# Mutating a minibinder against NADPH-dependent 7-cyano-7-deazaguanine reductase

The target is NADPH-dependent 7-cyano-7-deazaguanine reductase from Frankia casuarinae.

Target sequence: MALTKLGNPEAKADRSLETFPIDDTSQEIRIDCREFTCRCPITGQPDWATIRIDYRPGGRGLETKSLKLYLETFREEGIFHEHLATLIRDDLVAALAPVQLTVTVNFNARGGIALAASSTYRREA

Starting binder: QLVYVEEFESEYEEGKATVTNTIEVVVDDEDTFEKVEEVGRYARQKPNNPEGPAFFAEGIQLLADGEDYRELLQ

All structures and changes in binding described here are computed predictions, not measurements.

## Step 1: V19L, V26L

In binder strand 2, Val19 rests against target Arg89, and Val26 pairs with the backbone of target Ala114. Our model suggests that changing both to leucine hinders recognition, so the starting design remains the baseline. Leu19 adds contact with target Tyr121 and Leu26 leans on Ala114, but binder Tyr12 loses its hydrogen bonds to target Arg89 and Asp90, which may outweigh the extra packing.

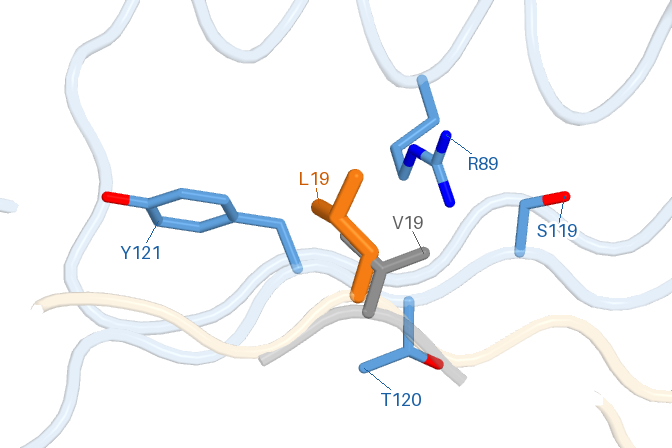
V19L near target Arg89 and Tyr121, with the old side chain gray, the new one orange and target residues blue. In every panel, a dashed line is a polar contact in that particular model; the text goes by what most predictions agree on, which may be fewer bonds.

## Step 2: A17R, T18Y, A57H, E58M

In strand 2, Ala17 touches target Tyr121, and Thr18 hydrogen-bonds to target Arg122 and Glu124. Ala57 and Glu58, in binder helix 2, meet target Glu82. The variant's predicted affinity comes out far behind the baseline's. Arg17 takes over the backbone bond to Arg122, Tyr18 turns toward target Asp90, and His57 and Met58 move to target His81. The strand appears to slip out of register.

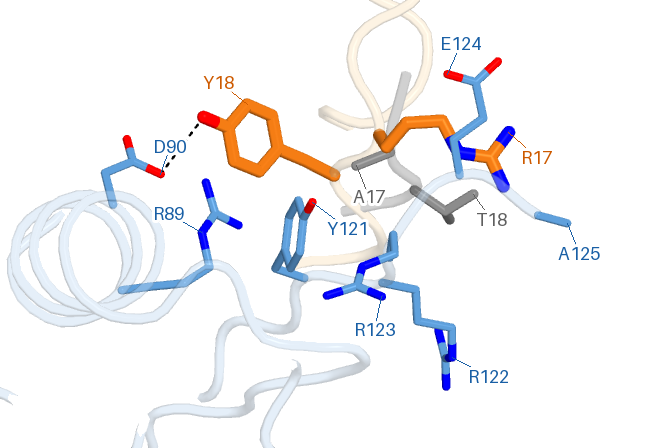
T18Y and A17R with target Arg89, Asp90, Tyr121 and Arg122.

## Step 3: A17Q, A54H

Binder Ala17 lies against target Tyr121, and Ala54 in helix 2 against target Glu82. The expectation is that these mutations weaken binding. Gln17 bonds to the backbone of target Arg122, and His54 spreads over target Phe80, Glu82 and His83. Binder Tyr12 again loses its hydrogen bonds, so fitting the larger side chains may carry a cost elsewhere.

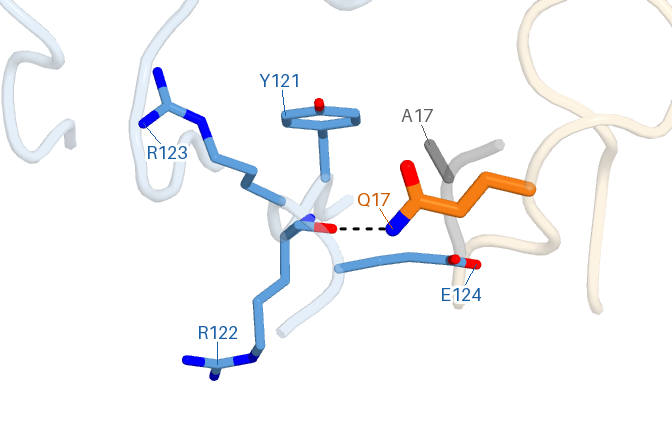
A17Q beside target Tyr121 through Glu124, with the old binder laid onto the new pose.

## Step 4: T18P, D65A

Binder Thr18 pairs with the backbone of target Arg122, while Asp65 in helix 2 forms a salt bridge with target Arg110. Against the baseline, the mutations are predicted to leave a far poorer binder. Pro18 makes no lasting contact, and Ala65 only grazes target Thr43 and Arg110. Proline lacks the amide hydrogen used in strand pairing and alanine has no charge, so either could be responsible.

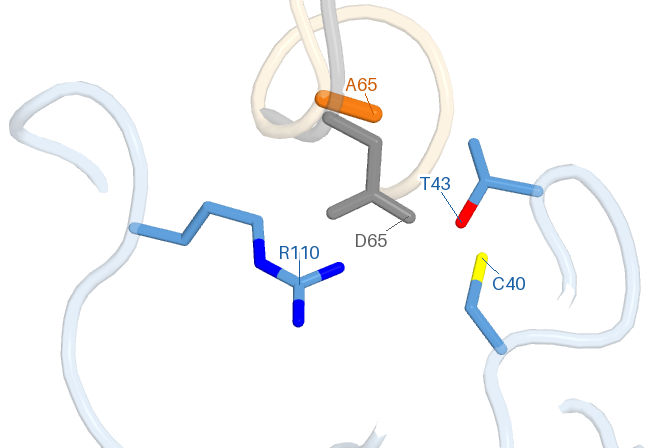
D65A with target Cys40, Thr43 and Arg110.

## Step 5: T18N, N21M, D28H, A57R

Binder Thr18 and loop residue Asp28 pair with the target backbone at Arg122 and Gly112. Between them, Asn21 hydrogen-bonds to target Arg89 and Ser119, while in helix 2 Ala57 touches target Glu82. Modelling the set suggests much poorer binding. Arg57 gains a salt bridge to Glu82, which Met21 also touches, but Asn18 and His28 scarcely reach the target. The strand probably loosens at both ends.

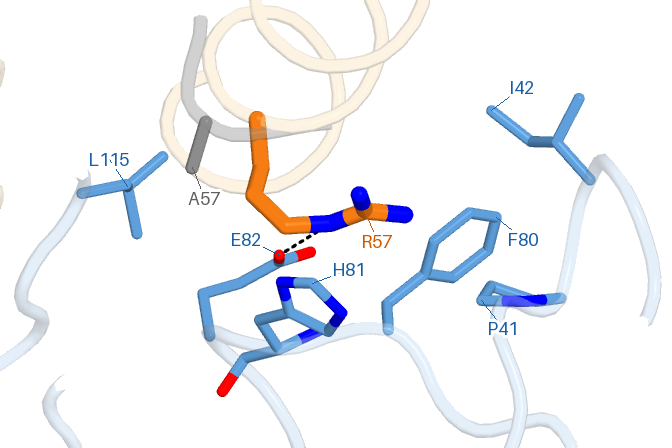
A57R with target Phe80, His81 and Glu82.

## Step 6: A17Y, V36F

Binder Ala17 contacts target Tyr121, and Val36 in helix 1 contacts target Ile113. Our model suggests that aromatic replacements hinder recognition. Tyr17 finds no new partner, Phe36 leaves the target, and binder Tyr12 loses its hydrogen bonds. A ring may be too bulky for the space valine fills beside Ile113.

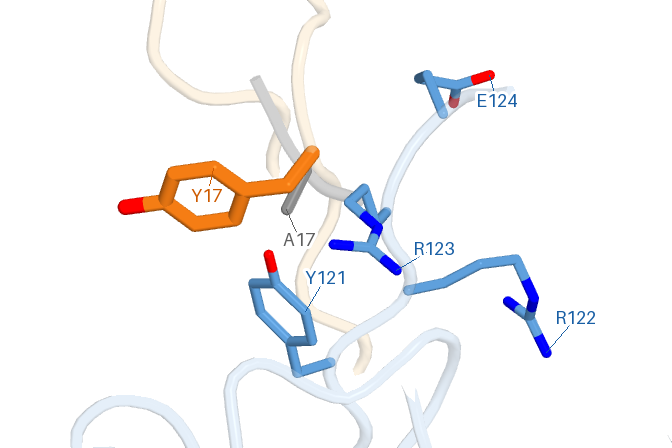
A17Y beside target Tyr121 through Glu124.

## Step 7: E14W, V36L, Q61Y, A64D

Binder loop residue Glu14 touches target Ala97, and Val36 touches target Ile113. In helix 2, Gln61 hydrogen-bonds to target Asp47 and His81, and Ala64 meets target Arg110 and Ile113. Predicted affinity falls far behind the baseline's. Trp14 reaches target Val93, Tyr61 spreads toward target Cys40, and Asp64 forms a salt bridge with Arg110. However, Leu36 and Asp64 largely give up Ile113, and uncovering that hydrophobic side chain may be costly.

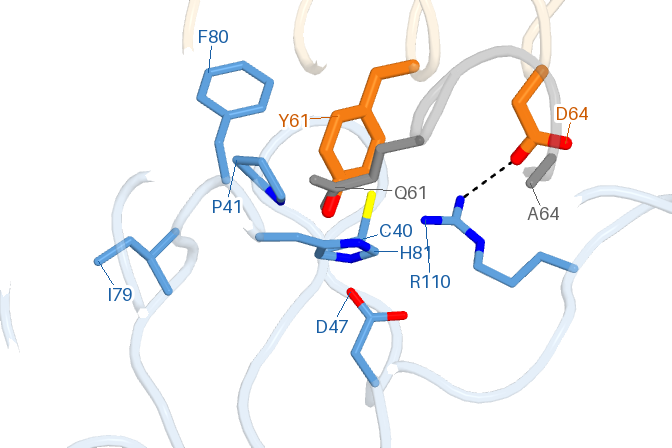
Q61Y and A64D with target Cys40, Phe80, His81 and Arg110.

## Step 8: A17N, L62I

Binder Ala17 sits on target Tyr121, and Leu62 in helix 2 on target Ile42. These mutations are expected to weaken binding greatly. Asn17 hydrogen-bonds to Tyr121 and the backbone of target Glu124, while Ile62 keeps Ile42. Binder Tyr12 loses its hydrogen bonds, as it does in milder setbacks, so the contacts do not explain the size of the drop.

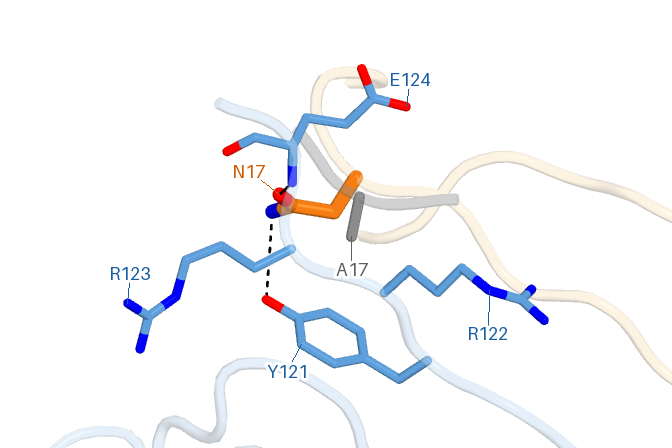
A17N with target Tyr121, Arg123 and Glu124.

## Step 9: Y12L, T20W

Tyr12, in binder strand 1, hydrogen-bonds to target Arg89 and Asp90 and lies against Val93 and Tyr121. Binder Thr20, in strand 2, pairs with target Thr120. The mutations are predicted to give a poorer binder than the baseline. Trp20 keeps the pairing and covers target Thr120 and Arg122, but Leu12 has no stable contact. Losing the tyrosine's ring and hydroxyl is the likelier cause.

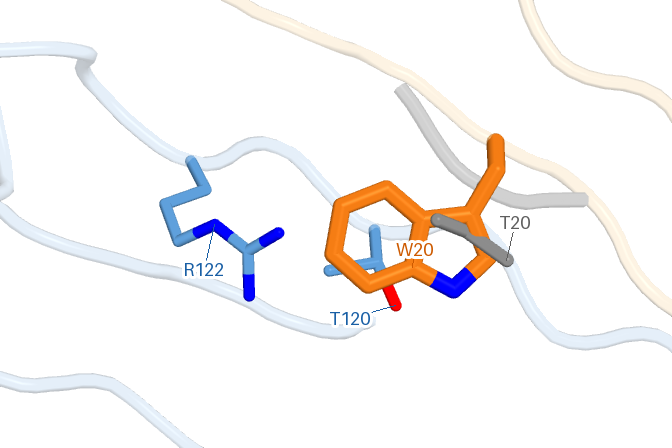
T20W with target Thr120 and Arg122.

## Step 10: E58R, I60V

In binder helix 2, Glu58 touches target Phe80 and the like-charged Glu82, while Ile60 touches target Leu115. Scoring the pair predicts slightly better binding, and both mutations enter the baseline. Arg58 forms a salt bridge with Glu82, and Val60 keeps Leu115. Turning repulsion into attraction plausibly supplies the gain, though neither mutation is tested alone.

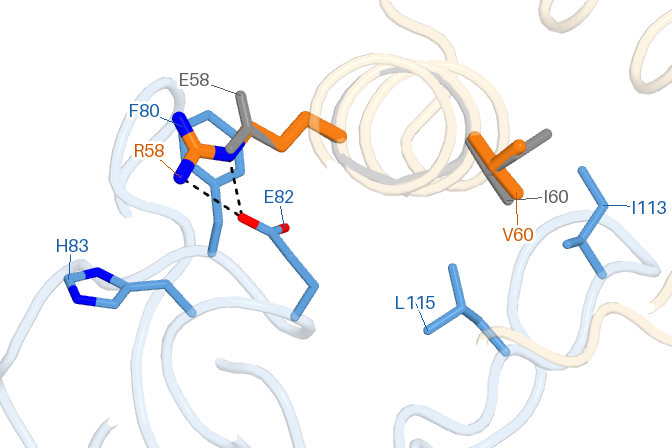
E58R and I60V with target Phe80, Glu82 and Leu115.

## Step 11: I23L, Q61E

Ile23, in binder strand 2, contacts target Leu115 and Ala117, and binder Gln61 hydrogen-bonds to target His81. Our model suggests that the mutations hinder recognition relative to the new baseline. Both replacements keep those partners, but Glu61 puts a negative charge near target Glu82, and binder Arg58 loses its salt bridge. The charge is the likelier problem.

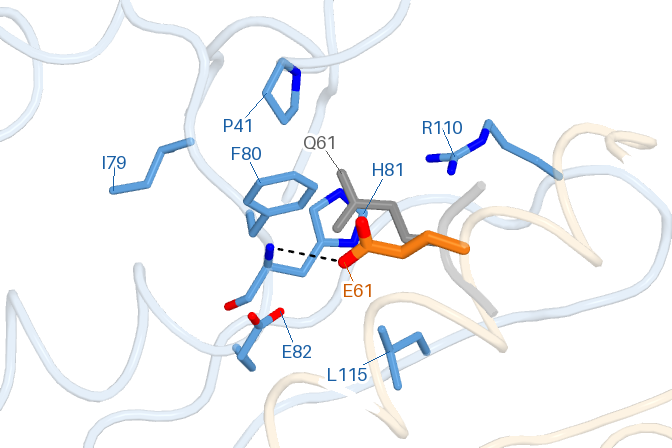
Q61E with target Phe80, His81 and Glu82.

## Step 12: T18I, D65E

Binder Thr18 bonds to target Arg122 and Glu124. Binder Asp65 pairs with target Arg110 but sits near the target's acidic Asp47. The variant's predicted affinity comes out ahead, and it becomes the baseline. Ile18 keeps the backbone bond and lies along Arg122 and Glu124, while Glu65 keeps the salt bridge and reaches target Cys40 and Thr43. Isoleucine's preference for strands and glutamate's longer reach may both help.

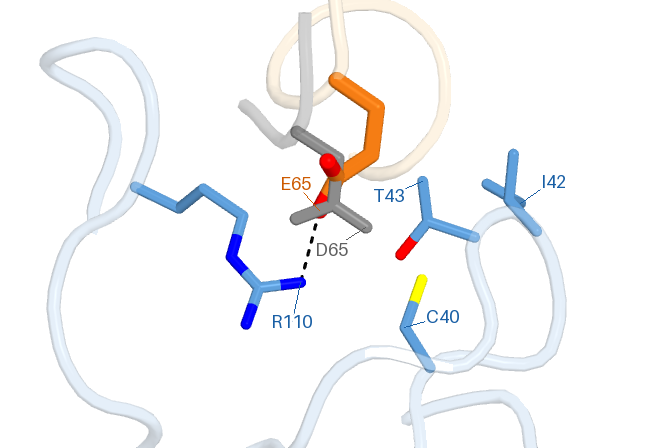
D65E with target Cys40, Thr43 and Arg110.

## Step 13: I18M, V19Y, V27N, L63Y

Binder Ile18 lies along target Arg122 and Glu124, and Val19 against target Arg89 and Tyr121. Val27 in strand 2 and Leu63 in helix 2 share target Ile113. The expectation is that this set sharply weakens binding. Tyr19 and Tyr63 keep their partners, but Met18 retains only its backbone bond and Asn27 leaves Ile113. Removing several beta-branched residues may also destabilize the strand.

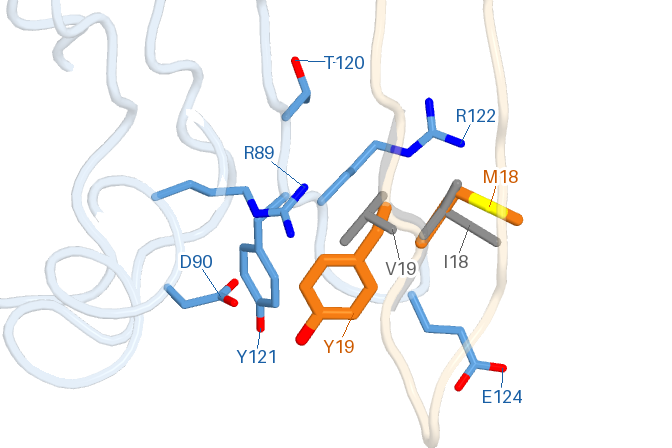
I18M and V19Y with target Arg89, Tyr121, Arg122 and Glu124.

## Step 14: I18P, N21D, V27T, R58E

Binder Ile18, Asn21, Val27 and Arg58 engage target Arg122, Ser119, Ile113 and Glu82, respectively. Against the baseline, the mutations are predicted to leave a much poorer binder. Asp21 gains a salt bridge to target Arg89 but sits near Glu82, and Thr27 switches to target Gly112. Pro18 loses its side-chain packing and Glu58 its salt bridge, which probably undoes the earlier gains.

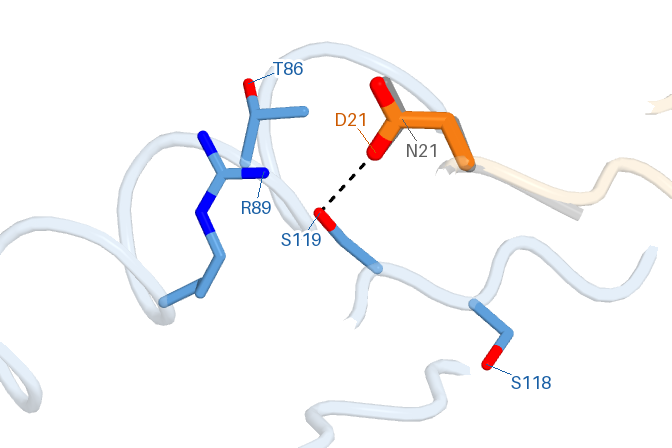
N21D with target Thr86, Arg89 and Ser119.

## Step 15: E24R, L62Y

Glu24, in binder strand 2, pairs with the backbone of target Ala116, and binder Leu62 touches target Ile42. Modelling suggests that binding is probably poorer, so the baseline stays. Arg24 keeps the pairing and Tyr62 adds target Phe80. Binder Val25 loses target Leu115, but the contacts offer no firm explanation.

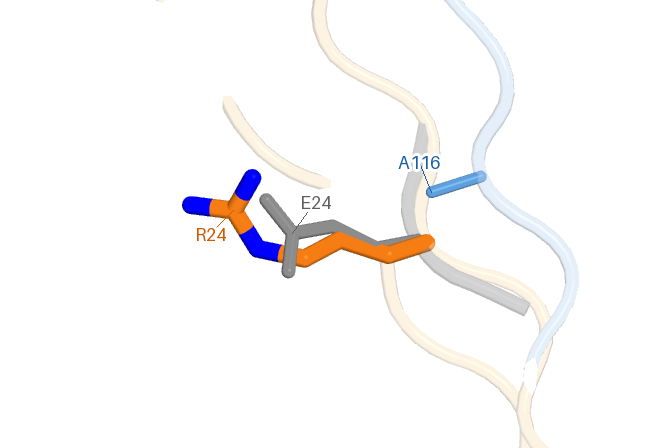
E24R opposite target Ala116.

## Step 16: A57S, L62Y

In binder helix 2, Ala57 touches target Glu82 and Leu62 touches target Ile42. Our model suggests that this pair hinders recognition. Ser57 hydrogen-bonds to Glu82, and Tyr62 again reaches target Phe80. Distant losses may offset these gains: binder Glu13 releases target Tyr121, and binder Val27 releases target Ile113.

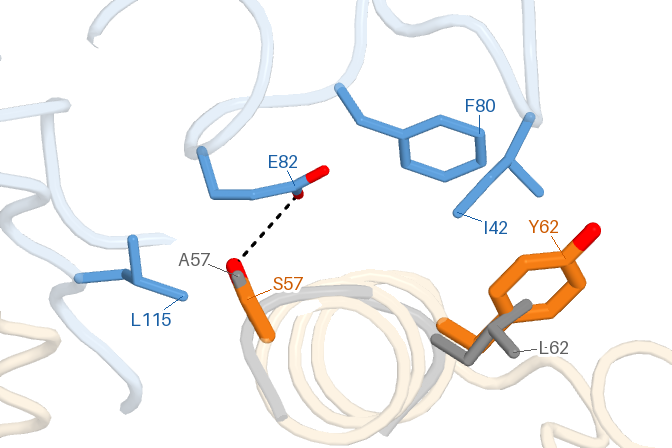
A57S and L62Y with target Ile42, Phe80 and Glu82.

## Step 17: V27T, L62Y

Binder Val27 and Leu62 make hydrophobic contacts with target Ile113 and Ile42, respectively. Predicted affinity comes out about even with the baseline, which is retained. Thr27 trades Ile113 for a hydrogen bond to the backbone of target Gly112, and binder Asp28 loses its hold there. Tyr62 adds target Phe80, and the gains and losses seem to cancel.

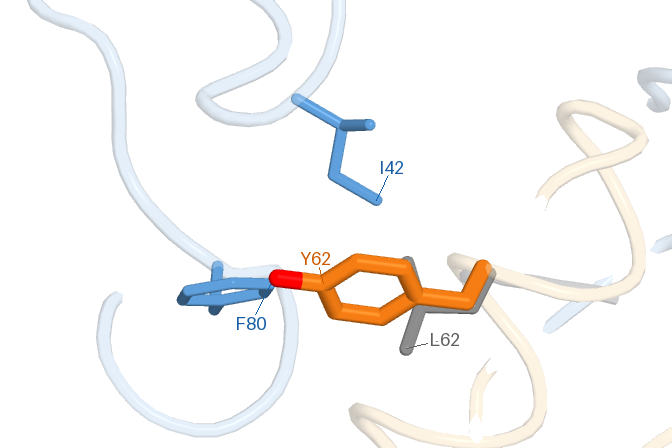
L62Y with target Ile42 and Phe80.

## Step 18: T20S, V25M

In binder strand 2, Thr20 pairs with target Thr120, and Val25 touches target Leu115. These mutations are expected to weaken binding greatly. Ser20 and Met25 keep the same partners, so their own contacts explain little. Both lack beta branching, which may loosen the strand, and binder Tyr12 loses its bond to target Asp90.

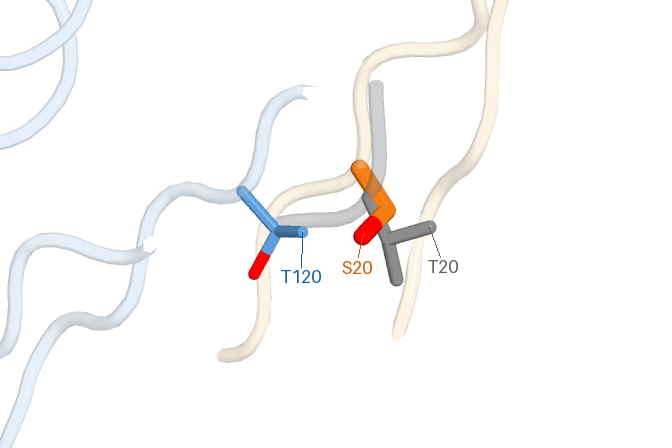
T20S opposite target Thr120.

## Step 19: E24R, P53A, A57S, L62Y

Binder Glu24 pairs with target Ala116. In helix 2, Pro53 only brushes target Glu82, Ala57 rests on it, and Leu62 meets target Ile42. Against the baseline, the set is predicted to give a slightly better binder, and it is kept. Arg24 and Ala53 add no contacts, Ser57 bonds to the backbone of Glu82, and Tyr62 gains target Phe80. Removing the proline may let the helix settle differently, but no variant isolates P53A.

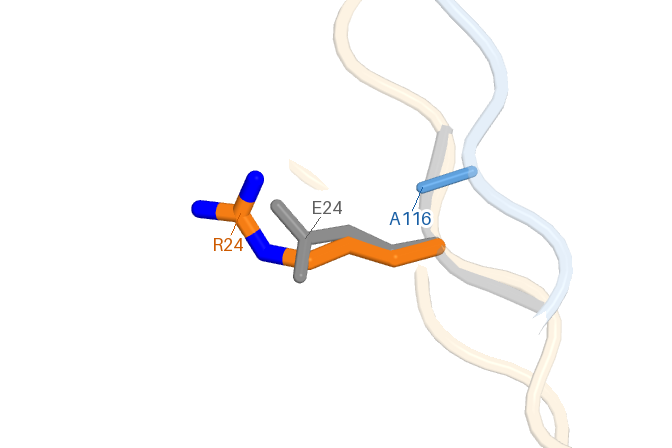
E24R beside target Ala116.

## The resulting design

The best design carries T18I, E24R, P53A, A57S, E58R, I60V, L62Y and D65E. It is predicted to bind far better than the start, with a confidently modelled interface.

Final binder: QLVYVEEFESEYEEGKAIVTNTIRVVVDDEDTFEKVEEVGRYARQKPNNPEGAAFFSRGVQYLAEGEDYRELLQ

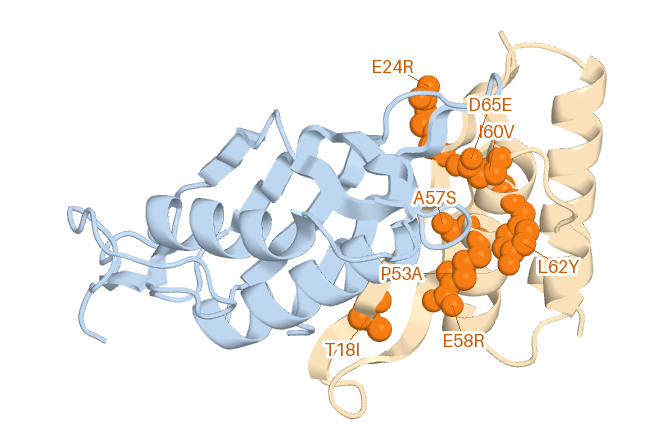
The final complex, with the target pale blue, the binder pale orange and side chains that differ from the start as orange spheres.

## What this target wants

The predictions favor a binder strand, residues 16 to 26, paired backbone to backbone with the target from Glu124 to Ala114. Beta-branched side chains appear to suit it, as in binder Ile18, Val19, Thr20 and Val25. The favored design also keeps a small Ala17 against target Tyr121, a polar Asn21 bonded to target Ser119, and a neighboring Tyr12 that reaches target Asp90.

On binder helix 2, the predictions favor complementary charges: Arg58 for target Glu82 and Glu65 for target Arg110. Neutral Gln61 hydrogen-bonds to target His81, while nonpolar Val60 and Ala64 cover target Leu115 and Ile113. Binder Ser57 and Tyr62 add contacts but come out ahead only in combination with E24R and P53A.

Every step combines mutations, so advice on single positions is inferred. The predictions disfavor proline at binder position 18, larger residues at 17 or 36, acidic residues near target Glu82, and the loss of Tyr12. Extra side-chain contacts seem not to repay disturbed strand pairing.